# Swapping side chains in a minibinder against an SCP2 domain-containing protein

Target, from an Acidimicrobiaceae bacterium: MVDFWSEEWFAAVNSSADVLPSIDGLSFSFDVEVSESANGKVRAHGQVTDGRLSAFTAGKFVPEVKGEKADVSFVGKAKRLMPIITGEQPALVAYMLGELKVEGEYQLVVDELVNRGDAVAFETFRADVASATSV

Starting binder: NELMKRLKNDLKFFYFLKRIFQSPSAKNKENVAYVSKIFEIAKEYTEEYIEKYSKELDKKVIKEVKKTFKEIEKLIKKLEKKLQ

Folding the sequences together gives this model.
Amino acid sequence: MVDFWSEEWFAAVNSSADVLPSIDGLSFSFDVEVSESANGKVRAHGQVTDGRLSAFTAGKFVPEVKGEKADVSFVGKAKRLMPIITGEQPALVAYMLGELKVEGEYQLVVDELVNRGDAVAFETFRADVASATSV
Amino acid sequence: NELMKRLKNDLKFFYFLKRIFQSPSAKNKENVAYVSKIFEIAKEYTEEYIEKYSKELDKKVIKEVKKTFKEIEKLIKKLEKKLQ
Repeated sequence: MVDFWSEEWFAAVNSSADVLPSIDGLSFSFDVEVSESANGKVRAHGQVTDGRLSAFTAGKFVPEVKGEKADVSFVGKAKRLMPIITGEQPALVAYMLGELKVEGEYQLVVDELVNRGDAVAFETFRADVASATSV
Repeated sequence: NELMKRLKNDLKFFYFLKRIFQSPSAKNKENVAYVSKIFEIAKEYTEEYIEKYSKELDKKVIKEVKKTFKEIEKLIKKLEKKLQ
């Protein structure tokens, strides 16, 4: 088990994504902002390439073109996001309640991933991340 | 009206869930079971909200939410029989 938001934790998350199916053409950049964590506001960013998470790492999204934003932004408070990781609160319910905000091209996540993805594979991914996370 | 914003957002979410049950992903028994669990949890939150604020909420929207619940429940039962 590794600490949440540690280098090892990001490596574990990226590794866990191997269970996700390939979804041809579903590719986008994203960033994450977690507020009210043990370290205050923390940020990460990554890439979804053909439906699979990769390159998830700490820090602000760095655009190739100045002023460009990540395609999708995930925003939430640490205390609201941890129950999603543990499985206590389903991600889609957290989204409905505003506990997890999905901004920008949110339809790439809410519509495309859900319609074209595999709910069992997403649950396996979540469970693998949870088992690796020290809370 | 902030109270109505939440209810209308919830309704949009249930329209979204309804579309999932009508999509190709609904041909997989495990996907139906997972999304059905999501629906039941989400429905409880929305029902609690309606119960708490019913006097301040638009009755037409409440009726549409409840109608949508019944449509989703009917879809789930049909899918569960088909995929058994």

The site is mostly helical. Target residues P90, L92, V93, M96, L97, V110 and V114 offer a nonpolar surface to binder helices 1 and 2. Target D111 pairs with binder R19, while target A119 and V120 meet the start of helix 2. The binder has 84 residues, and in this document every higher number belongs to the target.

All structures and outcomes here are computed, not measured, so real binding may differ. Each candidate is made from, and compared with, the baseline: the best design so far.

## 1. I20→V

Could you advise me whether I20→V weakens or strengthens the binder's predicted grip on the target?

Prediction: It strengthens it. Valine is one carbon shorter but keeps helix 1 against target V114. Binder S23 now meets target N115, and binder S25 forms a backbone-to-backbone hydrogen bond with it, so the smaller side chain may let their loop settle closer. The swap is carried forward.

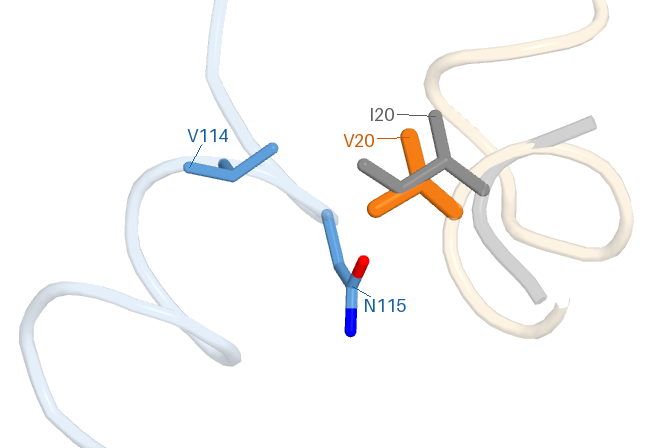
I20→V, with the old side chain gray, the new one orange and target V114 and N115 blue. Only one of the repeated predictions is pictured each time, with dashes for its possible hydrogen bonds; the text counts only contacts that most of the models share.

## 2. Y34→K

Does Y34→K reduce predicted binding to the target?

Prediction: Yes, greatly. Binder Y34, on helix 2, rests against target A119. The lysine candidate cannot be placed reliably, so its contacts are unknown. A charged, flexible chain may be a poor substitute for a broad ring here. The baseline stands.

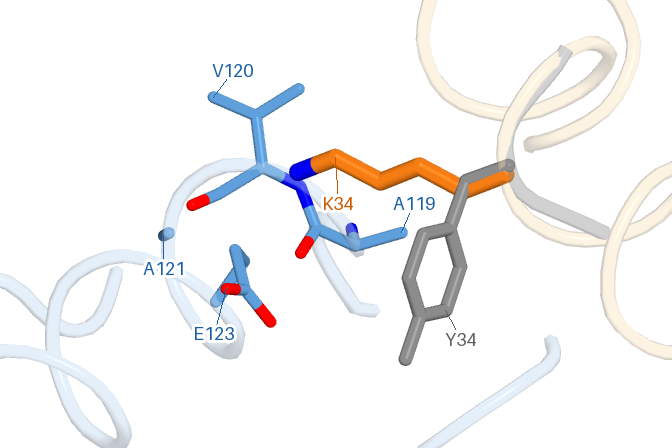
Y34→K, laid onto the earlier design's pose, near target A119, V120 and E123.

## 3. D10→Y + I38→V + E44→K

Assuming D10→Y + I38→V + E44→K were built, would it be expected to beat the baseline at binding?

Prediction: Most likely, yes. On helix 1, Y10 reaches target L97 as well as M96, plausibly suiting this nonpolar patch better than aspartate. On helix 2, V38 keeps target L92 but leaves P90, and position 44 has no lasting contact either way. Binder N9 loses its hydrogen bond to the M96 backbone. No swap can be credited alone, and all three are kept.

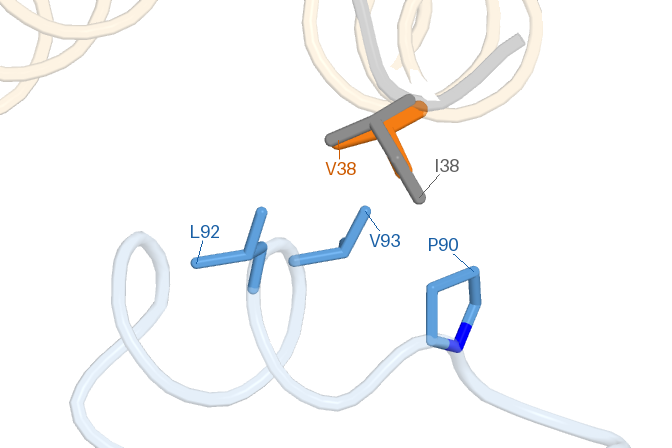
I38→V beside target P90, L92 and V93.

## 4. V35→Y + K37→R + K78→E

Is it true, as my colleague thinks, that V35→Y + K37→R + K78→E is predicted to bind more poorly than the baseline?

Prediction: No, it is expected to bind more strongly. Where V35 has no stable contact, Y35 extends from helix 2 to target L92, V114 and A119. Binder Y34 also gains target E123, V38 regains P90, and S25 bonds to the V114 backbone. Positions 37 and 78 make no steady contact before or after, so the new ring is the likeliest cause, though it is not tested alone. This candidate becomes the baseline.

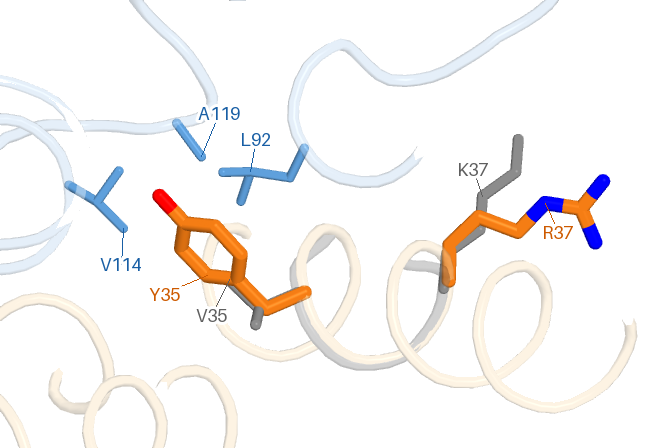
V35→Y + K37→R with target L92, V114 and A119.

## 5. S25→A

Could you tell me whether S25→A weakens or strengthens the modelled grip?

Prediction: Neither; it is essentially unchanged. Binder loop residue S25 hydrogen-bonds to the backbone of target V114, N115 and G117, whereas alanine only grazes the first two. A bond from binder Y45 to target Q89 also goes. These bonds may add little net benefit, since water can satisfy the same groups. Serine stays.

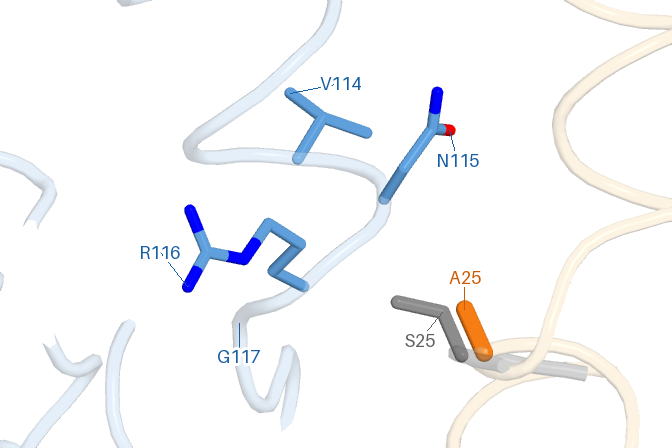
S25→A beside target V114, N115, R116 and G117.

## 6. F13→N

Does F13→N reduce computed binding?

Prediction: Yes, it reduces it. The F13 ring on helix 1 lies against target L92, Y95 and M96. Asparagine touches M96 and bonds to the Y95 and M96 backbones, but leaves L92. Binder F16 and L17 pick up contacts, while Y10, S25 and Y45 lose some. Polar bonds apparently cannot replace the ring's nonpolar coverage, and F13 is retained.

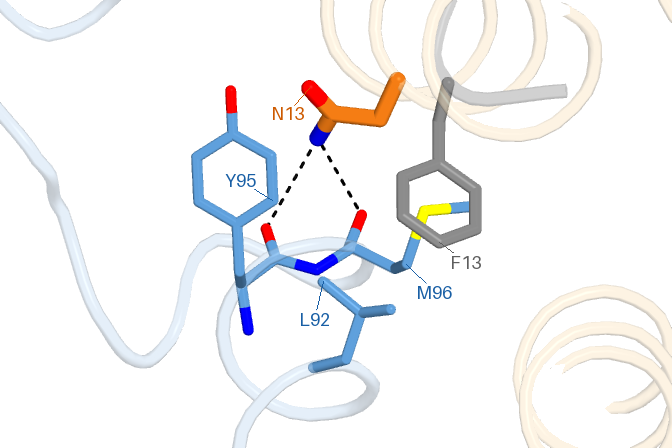
F13→N with target L92, Y95 and M96.

## 7. S25→Q + Y35→W + V38→M

If S25→Q + Y35→W + V38→M were built, would its predicted binding beat the baseline's?

Prediction: Probably not; it would fall far short. In the loop, Q25 keeps only the bond to the target G117 backbone. On helix 2, W35 loses target A119 and M38 adds V93. Across on helix 1, F16 leaves target L92 and V110, and R19 loses its salt bridge to D111. Three larger side chains may together pry that helix away. None is kept.

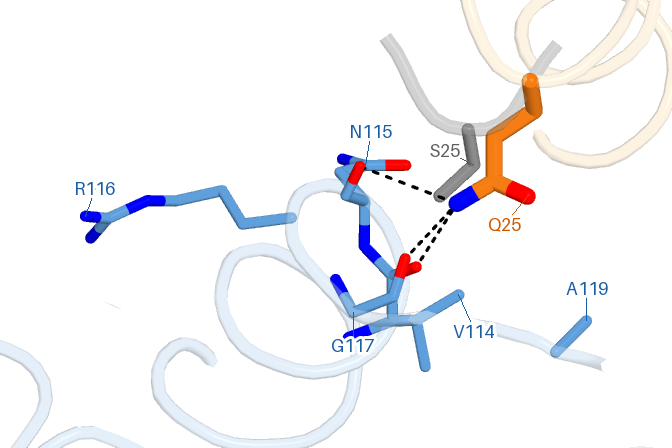
S25→Q near target V114, N115 and G117.

## 8. A42→I

My colleague expects A42→I to bind more poorly than the baseline. Does the prediction agree?

Prediction: Yes, by a wide margin. Binder A42, on helix 2, sits against target M96. Isoleucine adds target V93, and binder Y34 and R37 gain contacts around P90. On helix 1, however, F14 leaves target M96, F16 leaves L92, and the R19 salt bridge breaks. The extra bulk seems to act as a wedge, so added contacts need not mean a better fit. Alanine stays.

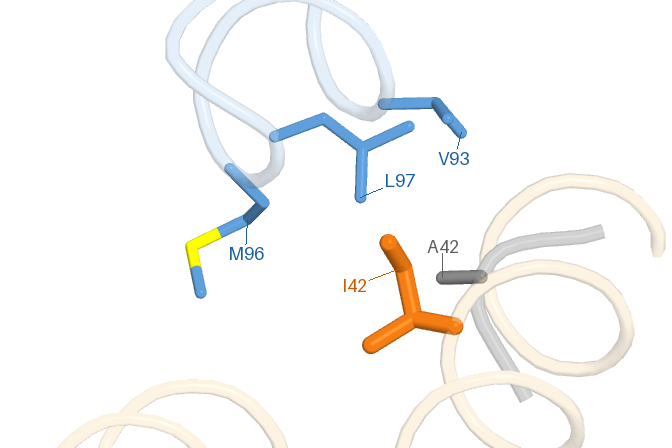
A42→I beside target V93, M96 and L97.

## 9. A42→Q

Could you advise me whether A42→Q loosens or tightens the predicted grip?

Prediction: It loosens it sharply. No trustworthy arrangement emerges to compare with alanine's contact on target M96. Both a nonpolar and a polar replacement fare badly, which suggests that space is the constraint at binder position 42. The baseline is unchanged.

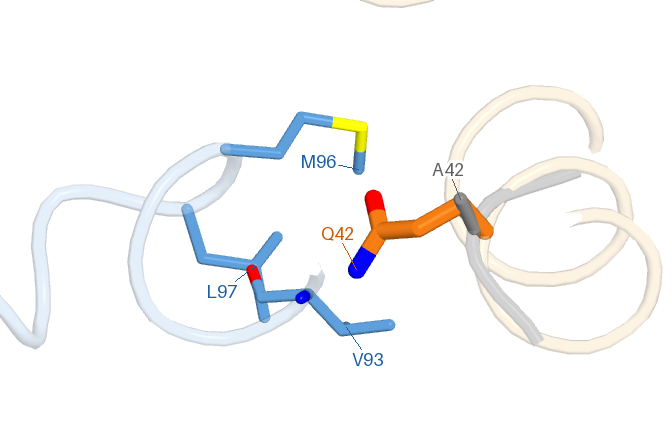
A42→Q, laid onto the earlier design's pose, with target V93, M96 and L97.

## 10. Y10→H + S23→N + I41→W

Does Y10→H + S23→N + I41→W reduce predicted binding?

Prediction: Yes, severely. Binder H10 keeps target M96 but loses L97, and loop residue N23 no longer holds N115. On helix 2, W41 spreads beyond target P90 and V93 to E88 and Q89. Target V114 gains a backbone bond from binder Y35 but loses its contact with V20 and its bond from S25. The cost cannot be assigned to one swap, and all are dropped.

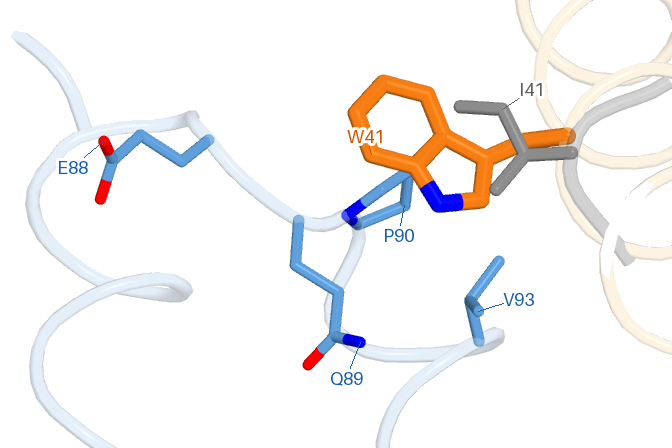
I41→W with target E88, Q89, P90 and V93.

## 11. F16→L + R19→K + Y34→V

Assuming F16→L + R19→K + Y34→V were made, would it be expected to outbind the baseline?

Prediction: Probably not; it would trail far behind. On helix 1, L16 keeps target V110 but loses L92 and V114, and K19 only brushes D111 where arginine forms a salt bridge. On helix 2, V34 keeps target A119 but loses E123, and Y35 leaves L92. Lysine preserves the charge but lacks arginine's reach and forked tip, which may explain part of the loss. The baseline stands.

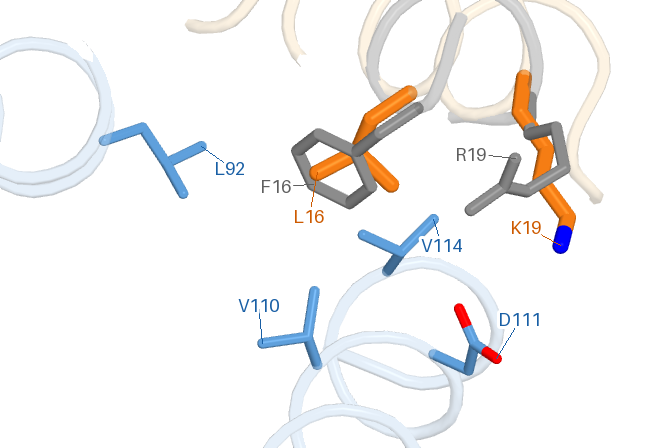
F16→L + R19→K near target L92, V110, D111 and V114.

## 12. F16→M + I41→E + K52→E

Is it true, as my colleague thinks, that F16→M + I41→E + K52→E has poorer modelled binding than the baseline?

Prediction: No, its modelled binding is stronger. Binder M16 keeps only target V110, E41 keeps P90 but not V93, and position 52 has no steady contact either way. Binder Y45 loses its bond to target Q89. In the loop, S23 gains a bond to the target N115 backbone and S25 nestles against that residue. These mixed changes do not clearly explain the gain. All three swaps enter the baseline.

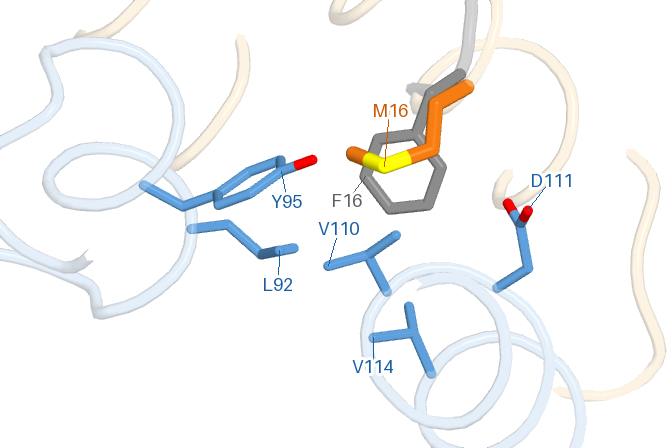
F16→M with target L92, V110 and V114.

## 13. Y10→R + F14→Y + E41→R

Could you say whether Y10→R + F14→Y + E41→R weakens or strengthens the computed grip?

Prediction: Neither; it stays about level. Binder positions 10 and 14 still touch target M96. R41 keeps target P90, adds V93, and hydrogen-bonds to Q89 and the E88 backbone, while binder V38 loses P90. The new polar contacts bring no evident net gain, and the swaps are not adopted.

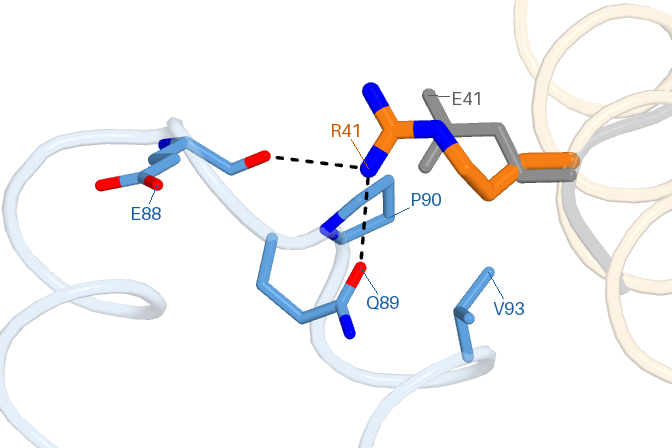
E41→R beside target E88, Q89, P90 and V93.

## 14. K12→L

Does K12→L reduce expected binding?

Prediction: No, it holds. Binder K12, on helix 1, only skims target Y106, and leucine finds no lasting partner. A nonpolar side chain probably has little to bury at this fringe of the interface. Lysine stays.

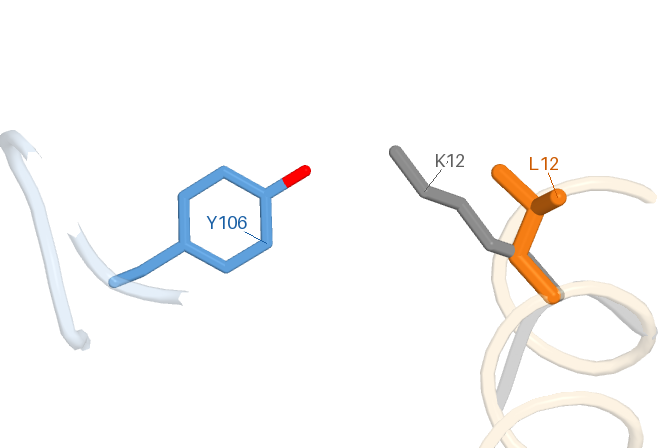
K12→L near target Y106.

## 15. F13→L + R37→K + E41→A

If F13→L + R37→K + E41→A were built, would it beat the baseline in predicted binding?

Prediction: Probably not; it would fall short. Binder L13 keeps target M96 but loses L92 and Y95. In this baseline, R37 bonds to the target G87 backbone and leans on P90; lysine does neither. A41 gives up P90 and scarcely reaches V93. Binder Y10 and M16 gain contacts, while N31 and V38 lose some. The result fits a need for the ring at 13, as in candidate 6, though the other swaps may contribute. None is kept.

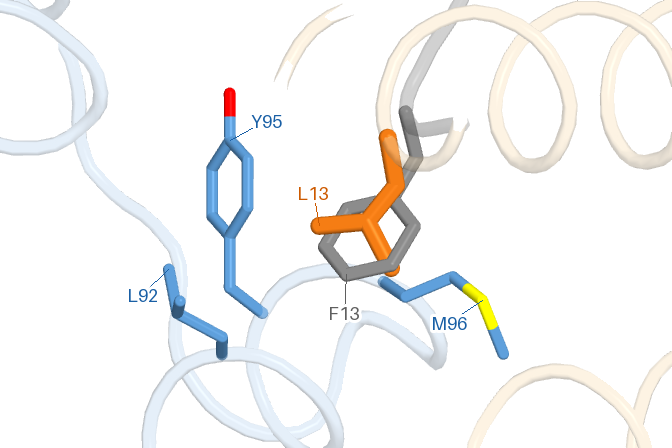
F13→L with target L92, Y95 and M96.

## 16. V20→T + K59→P + Q84→A

My colleague expects V20→T + K59→P + Q84→A to bind more poorly than the baseline. What is your opinion?

Prediction: Binding is expected to be comparable. Threonine, shaped much like valine, keeps target V114 and adds a hydrogen bond to N115. Binder positions 59, in helix 3, and 84, at the chain's end, have no stable target contact before or after. The baseline remains.

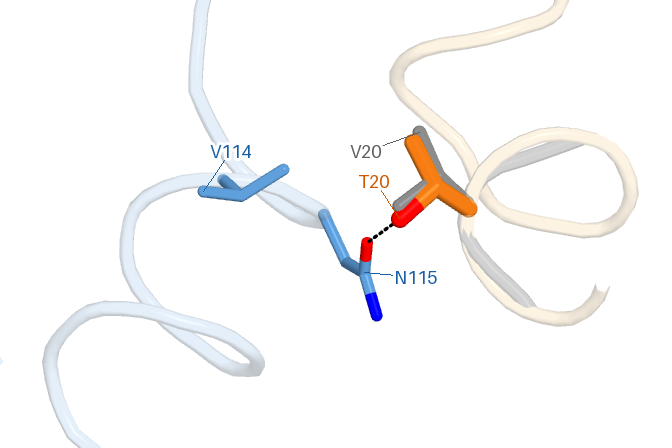
V20→T beside target V114 and N115.

## 17. Y35→H + R37→K + Y45→F

Could you advise me whether Y35→H + R37→K + Y45→F weakens or strengthens the predicted grip?

Prediction: Neither; it is much the same. On helix 2, F45 covers target V93 and L97 as tyrosine does, suggesting the hydroxyl is dispensable. Yet H35 only grazes target L92, V114 and A119, K37 loses G87 and P90, and binder S25 sheds several contacts. The contacts do not explain why these losses are tolerated. The swaps are not carried forward.

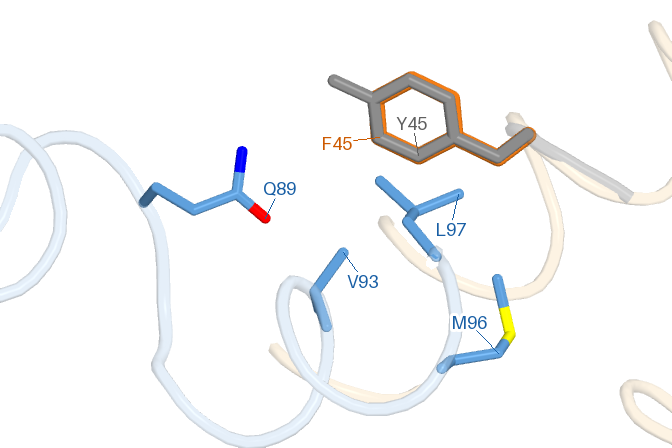
Y45→F with target Q89, V93, M96 and L97.

## The resulting design

Candidate 12 is the best overall, with a confidently modelled interface and far better predicted binding than the start. It carries D10→Y + F16→M + I20→V + V35→Y + K37→R + I38→V + I41→E + E44→K + K52→E + K78→E.

Final binder: NELMKRLKNYLKFFYMLKRVFQSPSAKNKENVAYYSRVFEEAKKYTEEYIEEYSKELDKKVIKEVKKTFKEIEKLIKELEKKLQ

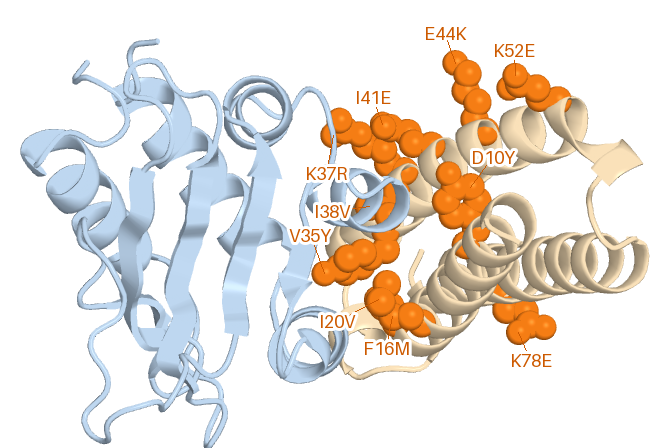
The final complex, with the target pale blue, the binder pale orange and side chains that differ from the start as orange spheres.

## What this target wants from a binder

The predictions favor close nonpolar coverage of target L92 to L97, supplied by binder Y10, F13, F14, V38, A42 and Y45. Single swaps give the clearest preferences: an aromatic ring at 13, tiny alanine at 42, and tyrosine over lysine at 34, beside target A119.

Against target V114, they favor a valine-sized side chain at binder position 20. Arginine at 19 also looks worth keeping: candidates seen to lose its salt bridge with target D111 fare far worse, although each loses other contacts too.

Binder positions 12 and 25 tolerate the single swaps tried. In combinations, 16 accepts methionine, 35 histidine, 41 either charge and 45 phenylalanine.

The predictions argue against enlarging 42, removing the ring at 13, or adding bulk at 25, 35 and 38 together. They favor keeping both helices seated over gaining contacts on one at the other's expense.